A nanobody against a VRR-NUC domain, mutation by mutation

Our starting design is a nanobody modelled against a VRR-NUC domain-containing protein from the Patescibacteria group, where it sits across a helix, a strand and nearby loops. All structures and binding effects described here are computed predictions rather than measurements.

Target sequence: MAKRGKIGQARHDGKVQQRLNHYKDQGFSVKADLPDRAKPRKIGGRIPDIVAKKGKQLIVEEIETASTKNSDKDQQTRLREGTKKLGGTFKIIIAK

Starting design: EVQLVESGGGLVQPGGSLTLSCAASGSSLSRYDMAWYRQAPGKKRELVAEIDTNDEKYYMDSVKGRFTISRDNAKNSVYLQMNSLRAEDTAVYYCAATRYRRGGGRSTHWGQGTLVTVSS

Structure prediction before any mutation:
Amino acid sequence: MAKRGKIGQARHDGKVQQRLNHYKDQGFSVKADLPDRAKPRKIGGRIPDIVAKKGKQLIVEEIETASTKNSDKDQQTRLREGTKKLGGTFKIIIAK
Amino acid sequence: EVQLVESGGGLVQPGGSLTLSCAASGSSLSRYDMAWYRQAPGKKRELVAEIDTNDEKYYMDSVKGRFTISRDNAKNSVYLQMNSLRAEDTAVYYCAATRYRRGGGRSTHWGQGTLVTVSS
Repeated sequence: MAKRGKIGQARHDGKVQQRLNHYKDQGFSVKADLPDRAKPRKIGGRIPDIVAKKGKQLIVEEIETASTKNSDKDQQTRLREGTKKLGGTFKIIIAK
Repeated sequence: EVQLVESGGGLVQPGGSLTLSCAASGSSLSRYDMAWYRQAPGKKRELVAEIDTNDEKYYMDSVKGRFTISRDNAKNSVYLQMNSLRAEDTAVYYCAATRYRRGGGRSTHWGQGTLVTVSS
């Protein structure tokens, strides 16, 4: 499992919040893996950073930083496969 | 600014029920994710239940099946029905309203809390 320093964690969490607000603006129900928030459901046995739902549309996002983008491939694969089985769209977003 | 006032707390025996109410003023609750949090003495505040702007609900595992969150936009109020109360449910319960800002931020408004004591 990839580790982030405090600055990398802040960039990650900030991007998660931006994506959450993006989907909230579009009327989605959103669960986001942020402090003091309800965690998203497990998909493929893993908790994604973002699950957004609107009607039958399901979007799952994983946010990576430069330090985690190459070391989280097992989680990315499990989330992608699990999302596809649910009929949803999986995306990887890079926080700069 | 939205202002939140909780009520309905009190002393109840194990197995009993209480209904907590959260009345909002200053803004419509329809734009907020509404939640109940609780804080027991010496413990961190924890999320108990949430109802989002689409009425999708969340419950912490230990209260599923016992607690029900609901929203009444006409009365600008949120409720927590608590059944089958246990000693470990003893805490100050807080109503919270969260609105998300462009650019990834969020703002949360808190009530002053209402004490629930479950005494064996």

Numbering runs sequentially along each chain, not by an antibody scheme. The binder's CDR2 lies along the strand around target S29, while CDR3 covers the helix around target N21 and reaches target R37. D33 in CDR1 pairs with target K24, and framework L47 rests on target A38. Every mutation is in the binder and is made on the running best, initially the starting design.

We begin with D33Y+E56T. D33 forms a salt bridge with target K24, and E56 in CDR2 lies against target S29. According to the prediction, this variant binds far worse than the running best. It cannot be placed reliably on the target. Losing negative charge beside a lysine-rich surface is a plausible cause, though the mutations cannot be judged separately.

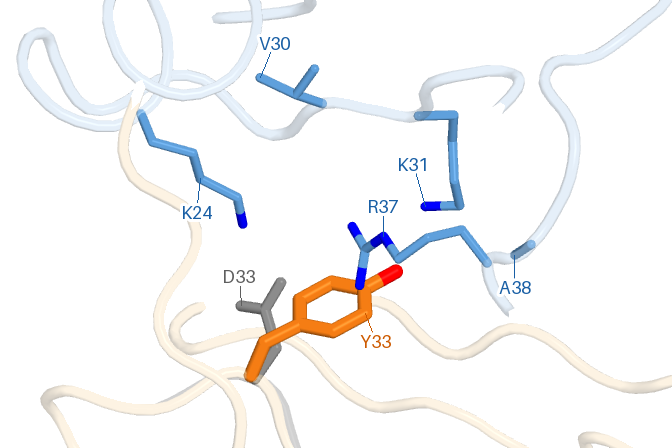
D33Y overlaid on the earlier design's pose near target K24, K31 and R37, with the old side chain gray, the new one orange and target residues blue. Dashes in these pictures mark polar contacts in a single prediction; a bond that most other predictions lack is treated as absent in the text.

D33Q+G105S changes the same aspartate along with CDR3's G105, whose backbone hydrogen-bonds to target N21. Predicted affinity worsens sharply, and no dependable pose emerges. Glutamine cannot form a salt bridge, and serine may restrict the loop; either could be responsible.

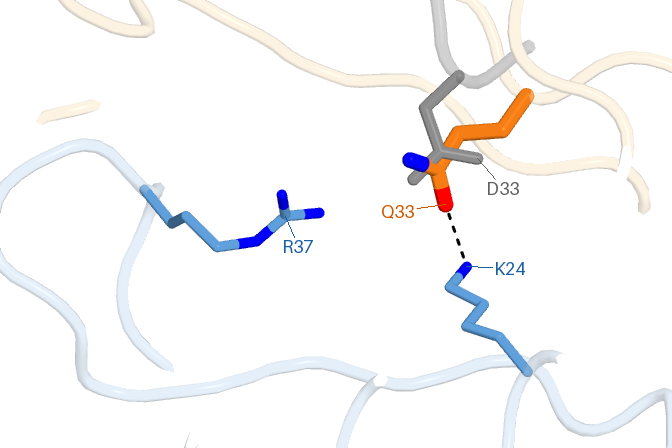
D33Q beside target K24 and R37.

N54S shortens a CDR2 residue that hydrogen-bonds to target S29 and the backbone of target G27. The computed outcome, relative to the running best, is a loss. The new arrangement is uncertain, but serine may be too short to bridge these partners as the amide does.

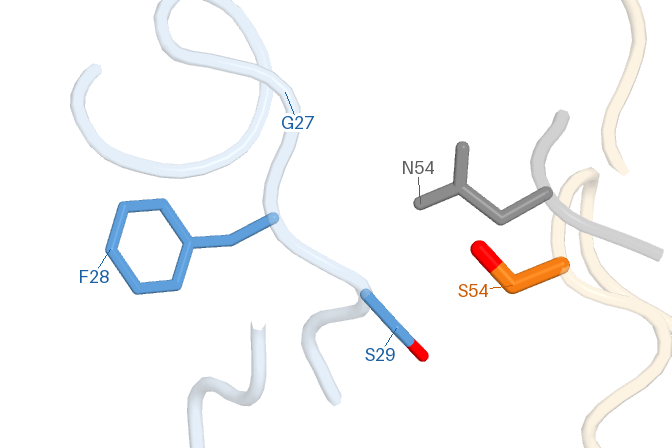
N54S with target G27, F28 and S29.

In D52S+R106T, CDR2's D52 starts out hydrogen-bonded to target S29, and CDR3's R106 sits near the like-charged target R37. If we introduce this pair, we see much looser predicted binding, with no settled pose. Any relief of repulsion may be outweighed by the loss of the aspartate.

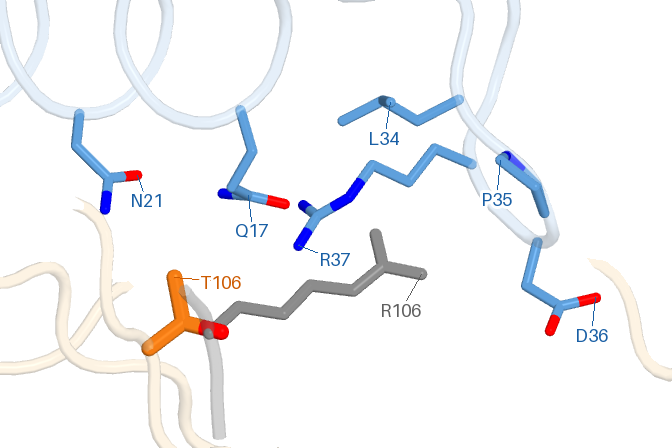
R106T near target Q17, N21 and R37.

E56R+Y58F alters CDR2 residues that rest against target S29 and A38, respectively. The variant is predicted to bind far worse than the running best, and its placement is unresolved. Arginine could repel the target's nearby lysines, although the missing tyrosine hydroxyl may also matter.

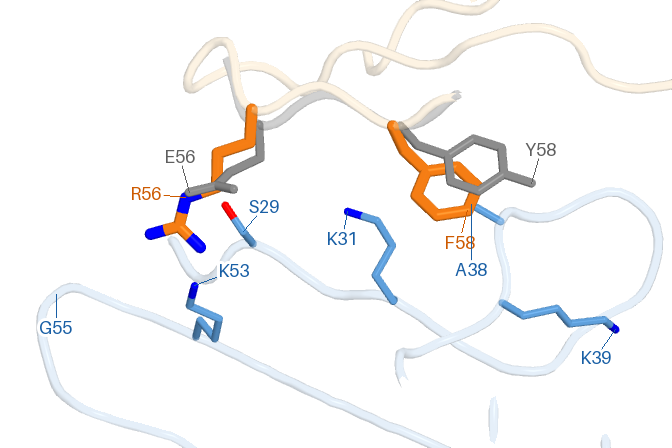
E56R+Y58F overlaid on the earlier design's pose, near target S29, K31, A38 and K53.

G104S adds a side chain to a CDR3 glycine that only grazes target Q17, Q18 and N21. Modelled affinity improves greatly. Serine settles against target Q17 and Q18, and hydrogen bonds appear from the binder's G103 backbone to target N21 and from binder R106 to target Q17. A small polar group probably fills a gap beside the glutamines and helps seat the loop. This variant becomes the running best.

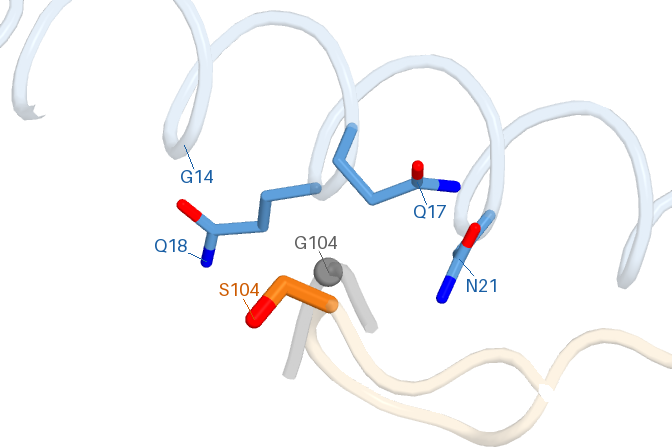
G104S with target G14, Q17, Q18 and N21.

Next comes Y100N+G103Y, both in CDR3. Y100 lies across target L20, N21 and K24 and hydrogen-bonds to target R37, while the G103 backbone bonds to target N21. The predicted result is a large loss against the running best. No trustworthy pose remains; removing the ring and crowding the loop are both possible causes.

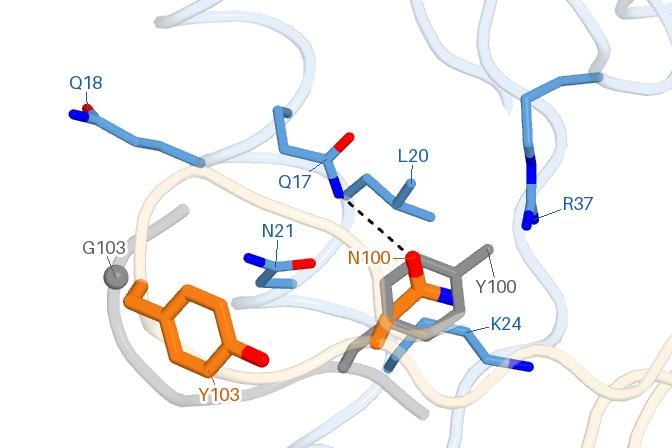
Y100N+G103Y near target L20, N21, K24 and R37.

Y100W changes only that tyrosine, with its helix contacts and its bond to target R37. With this mutation we see looser binding in the model. Tryptophan still covers target L20, N21 and K24, but touches R37 without a hydrogen bond, and binder R106 loses its bond to target Q17. Aromatic bulk apparently cannot replace the tyrosine hydroxyl.

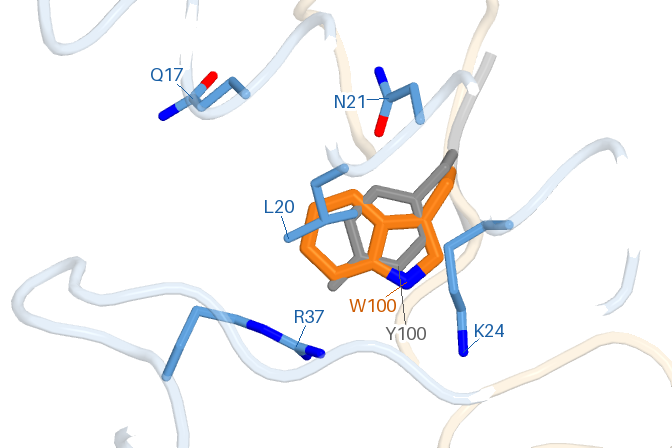
Y100W with target Q17, L20, N21, K24 and R37.

Y58L replaces a ring that, in the running best, rests on target K31 and A38. According to the prediction, the variant binds worse. Leucine reaches the same residues, but binder L47 loses contact with target R37. A smaller, branched side chain probably covers this patch less well than a flat ring.

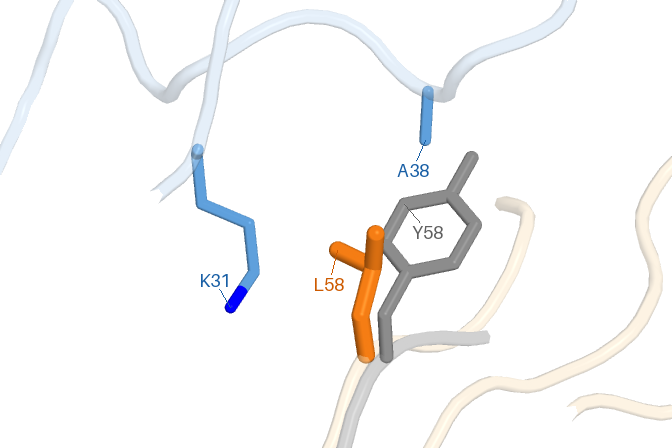
Y58L beside target K31 and A38.

Y58W instead enlarges the ring lying on target K31 and A38. Predicted affinity improves. Tryptophan keeps those contacts, and binder E50 gains a salt bridge to target K31, while binder D33 loses one to target R37. The broader ring may better cover the alanine and the lysine's hydrocarbon stem. Y58W joins G104S in the running best.

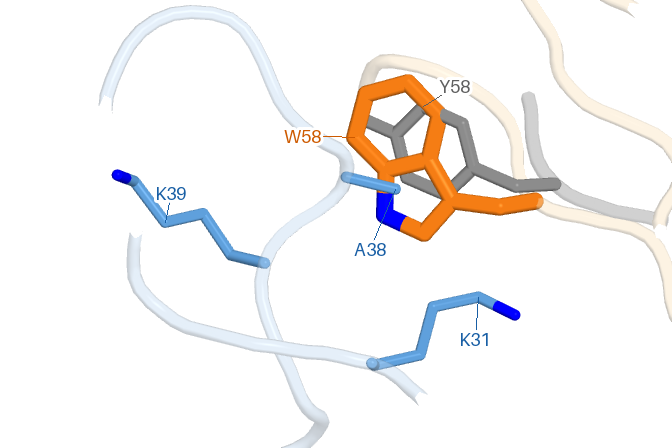
Y58W with target K31, A38 and K39.

D55G removes a CDR2 side chain that has no lasting contact with the target. The computed binding outcome is about even with the running best. Glycine makes no consistent contact either, suggesting that this aspartate contributes little. The mutation is not carried forward.

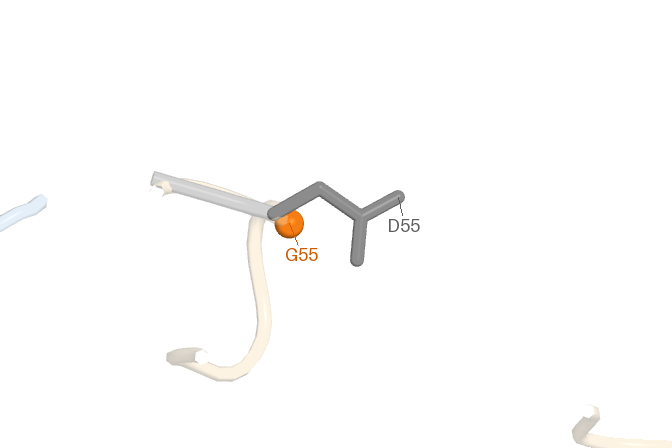
D55G, with no target residue close enough to draw.

N54W puts a large ring in place of the amide bonded to target G27 and S29. If we introduce it, we expect much looser binding. The bond to the G27 backbone survives, but S29 is now merely touched. Target K31 trades its salt bridge with binder E50 for one with binder D52 and loses contact with binder W58, while binder E56 leaves target S29. The bulk seems to disturb CDR2 as a whole.

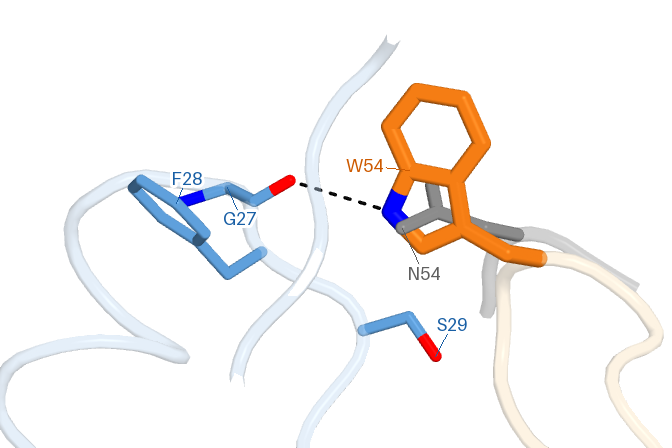
N54W beside target G27, F28 and S29.

W58D exchanges the ring on target K31 and A38 for a short acid. The prediction has this variant binding far worse than the running best. Aspartate touches K31 but not A38; binder L47 also loses target R37, and binder E50 its bridge to K31. Even beside a lysine, surface coverage appears to matter more here than charge.

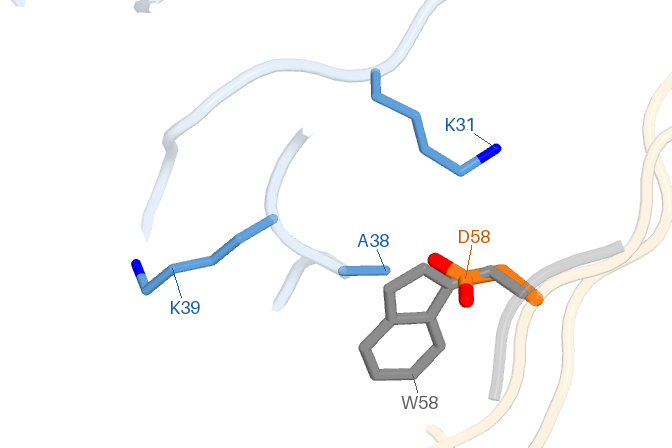
W58D with target K31, A38 and K39.

R101Y+R106L replaces a pair of CDR3 arginines. R101 bonds to target N21 through its backbone, while R106 touches and hydrogen-bonds to target Q17 but lies near the positive target R37. Computed affinity improves. Y101 keeps the backbone bond, and L106 only brushes Q17. Elsewhere, binder W58 gains a hydrogen bond to the backbone of target K39, and binder R102 a salt bridge with target D25. Reduced repulsion is a reasonable explanation, but neither mutation can be credited alone. Both enter the running best.

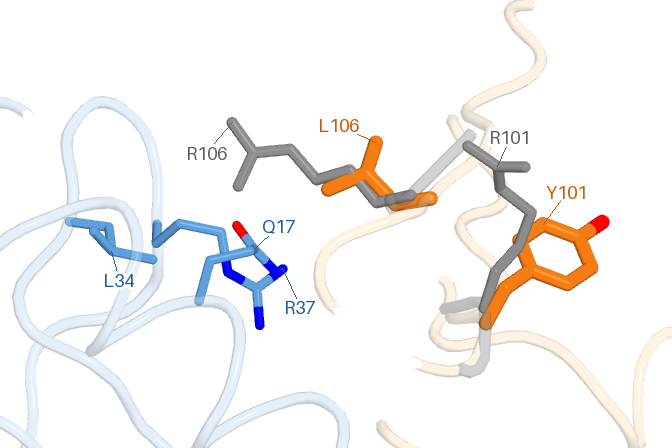
R101Y+R106L with target Q17, L34 and R37.

Y100A strips away the ring that spans target L20, N21 and K24 and bonds to target R37. Against the running best, the predicted outcome is a heavy loss. Alanine scarcely reaches target N21, K24 and D25. The backbones of binder Y101 and G103 release target N21, although that of binder S104 picks it up, and binder W58 loses its bond to target K39. The tyrosine probably anchors the surrounding loop.

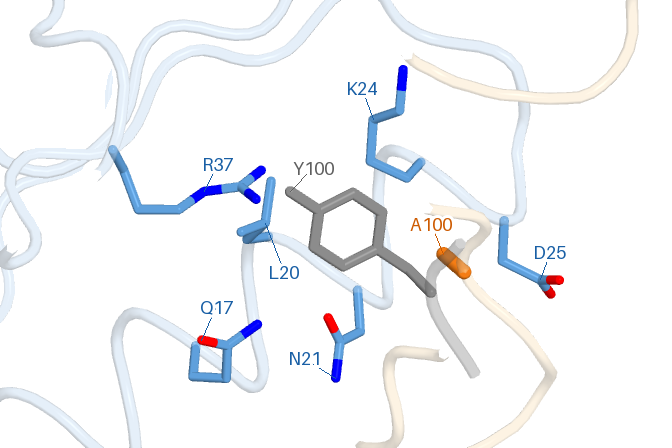
Y100A near target L20, N21, K24, D25 and R37.

D52I swaps the aspartate that hydrogen-bonds to target S29 for a hydrophobic residue. Here we see far looser predicted binding, without a reliable pose. Isoleucine's side chain cannot make that bond, and likely fits poorly against this polar patch.

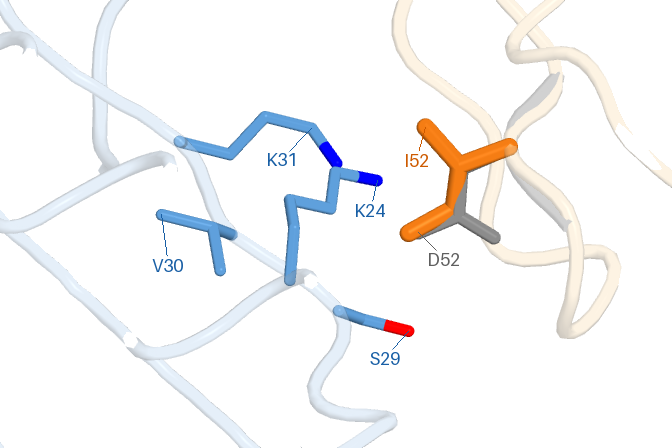
D52I overlaid on the earlier design's pose, near target K24, S29, V30 and K31.

E56D shortens a glutamate that now lies against target S29 and forms a salt bridge with target K53. According to the prediction, it binds far worse than the running best. The bridge persists, but the S29 contact goes. Binder Y100 loses target L20, K24 and its bond to R37 while gaining target D25, and binder L106 meets target L20. The shorter acid may pull the binder out of position, though the local contacts do not fully explain so large an effect.

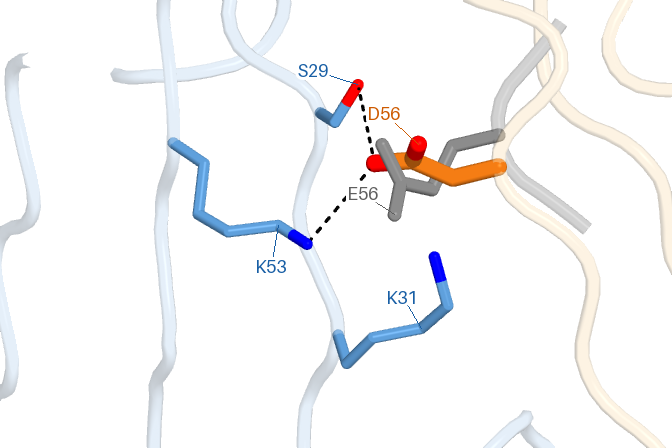
E56D with target S29, K31 and K53.

The best design overall is G104S+Y58W+R101Y+R106L, which is predicted to bind far better than the start.

Final design: EVQLVESGGGLVQPGGSLTLSCAASGSSLSRYDMAWYRQAPGKKRELVAEIDTNDEKWYMDSVKGRFTISRDNAKNSVYLQMNSLRAEDTAVYYCAATRYYRGSGLSTHWGQGTLVTVSS

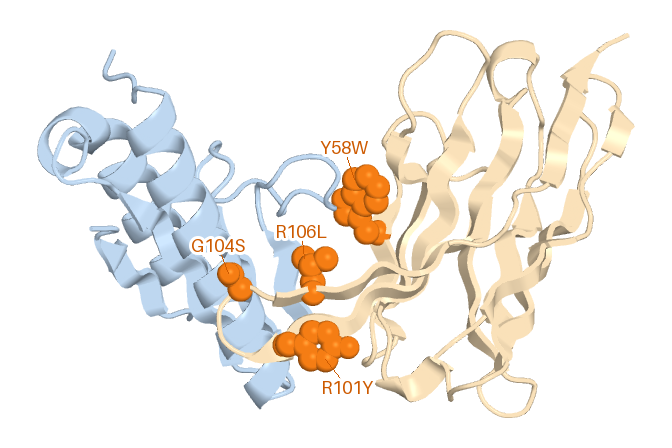
The whole final complex, with the target pale blue, the binder pale orange and side chains that differ from the start as orange spheres.

What does this target want from a binder? Along its helix, the predictions favor tyrosine at binder position 100, combining a ring for target L20, N21 and K24 with a hydroxyl for target R37. They also favor serine over glycine at 104, against target Q17, in a loop whose backbone bonds to target N21 at binder positions 101, 103 and 105. Tyrosine at 101 and leucine at 106 are preferred to arginines, at least as a pair.

Along the strand and adjoining loops, they favor a broad aromatic at binder position 58, with tryptophan ahead of tyrosine, and leucine and aspartate behind. Binder D52 and N54 supply compact hydrogen-bonding groups for target S29, and E56 has the length to touch S29 while pairing with target K53. Binder D33 pairs with target K24 and seems worth keeping, although it is only ever changed alongside another residue.

The predictions argue against bulk at binder position 54, a hydrophobic residue at 52, a shorter acid at 56 and every replacement tried at 100. Negative charge generally suits this basic surface, but appears to help only where the side chain also has the reach and shape to fit.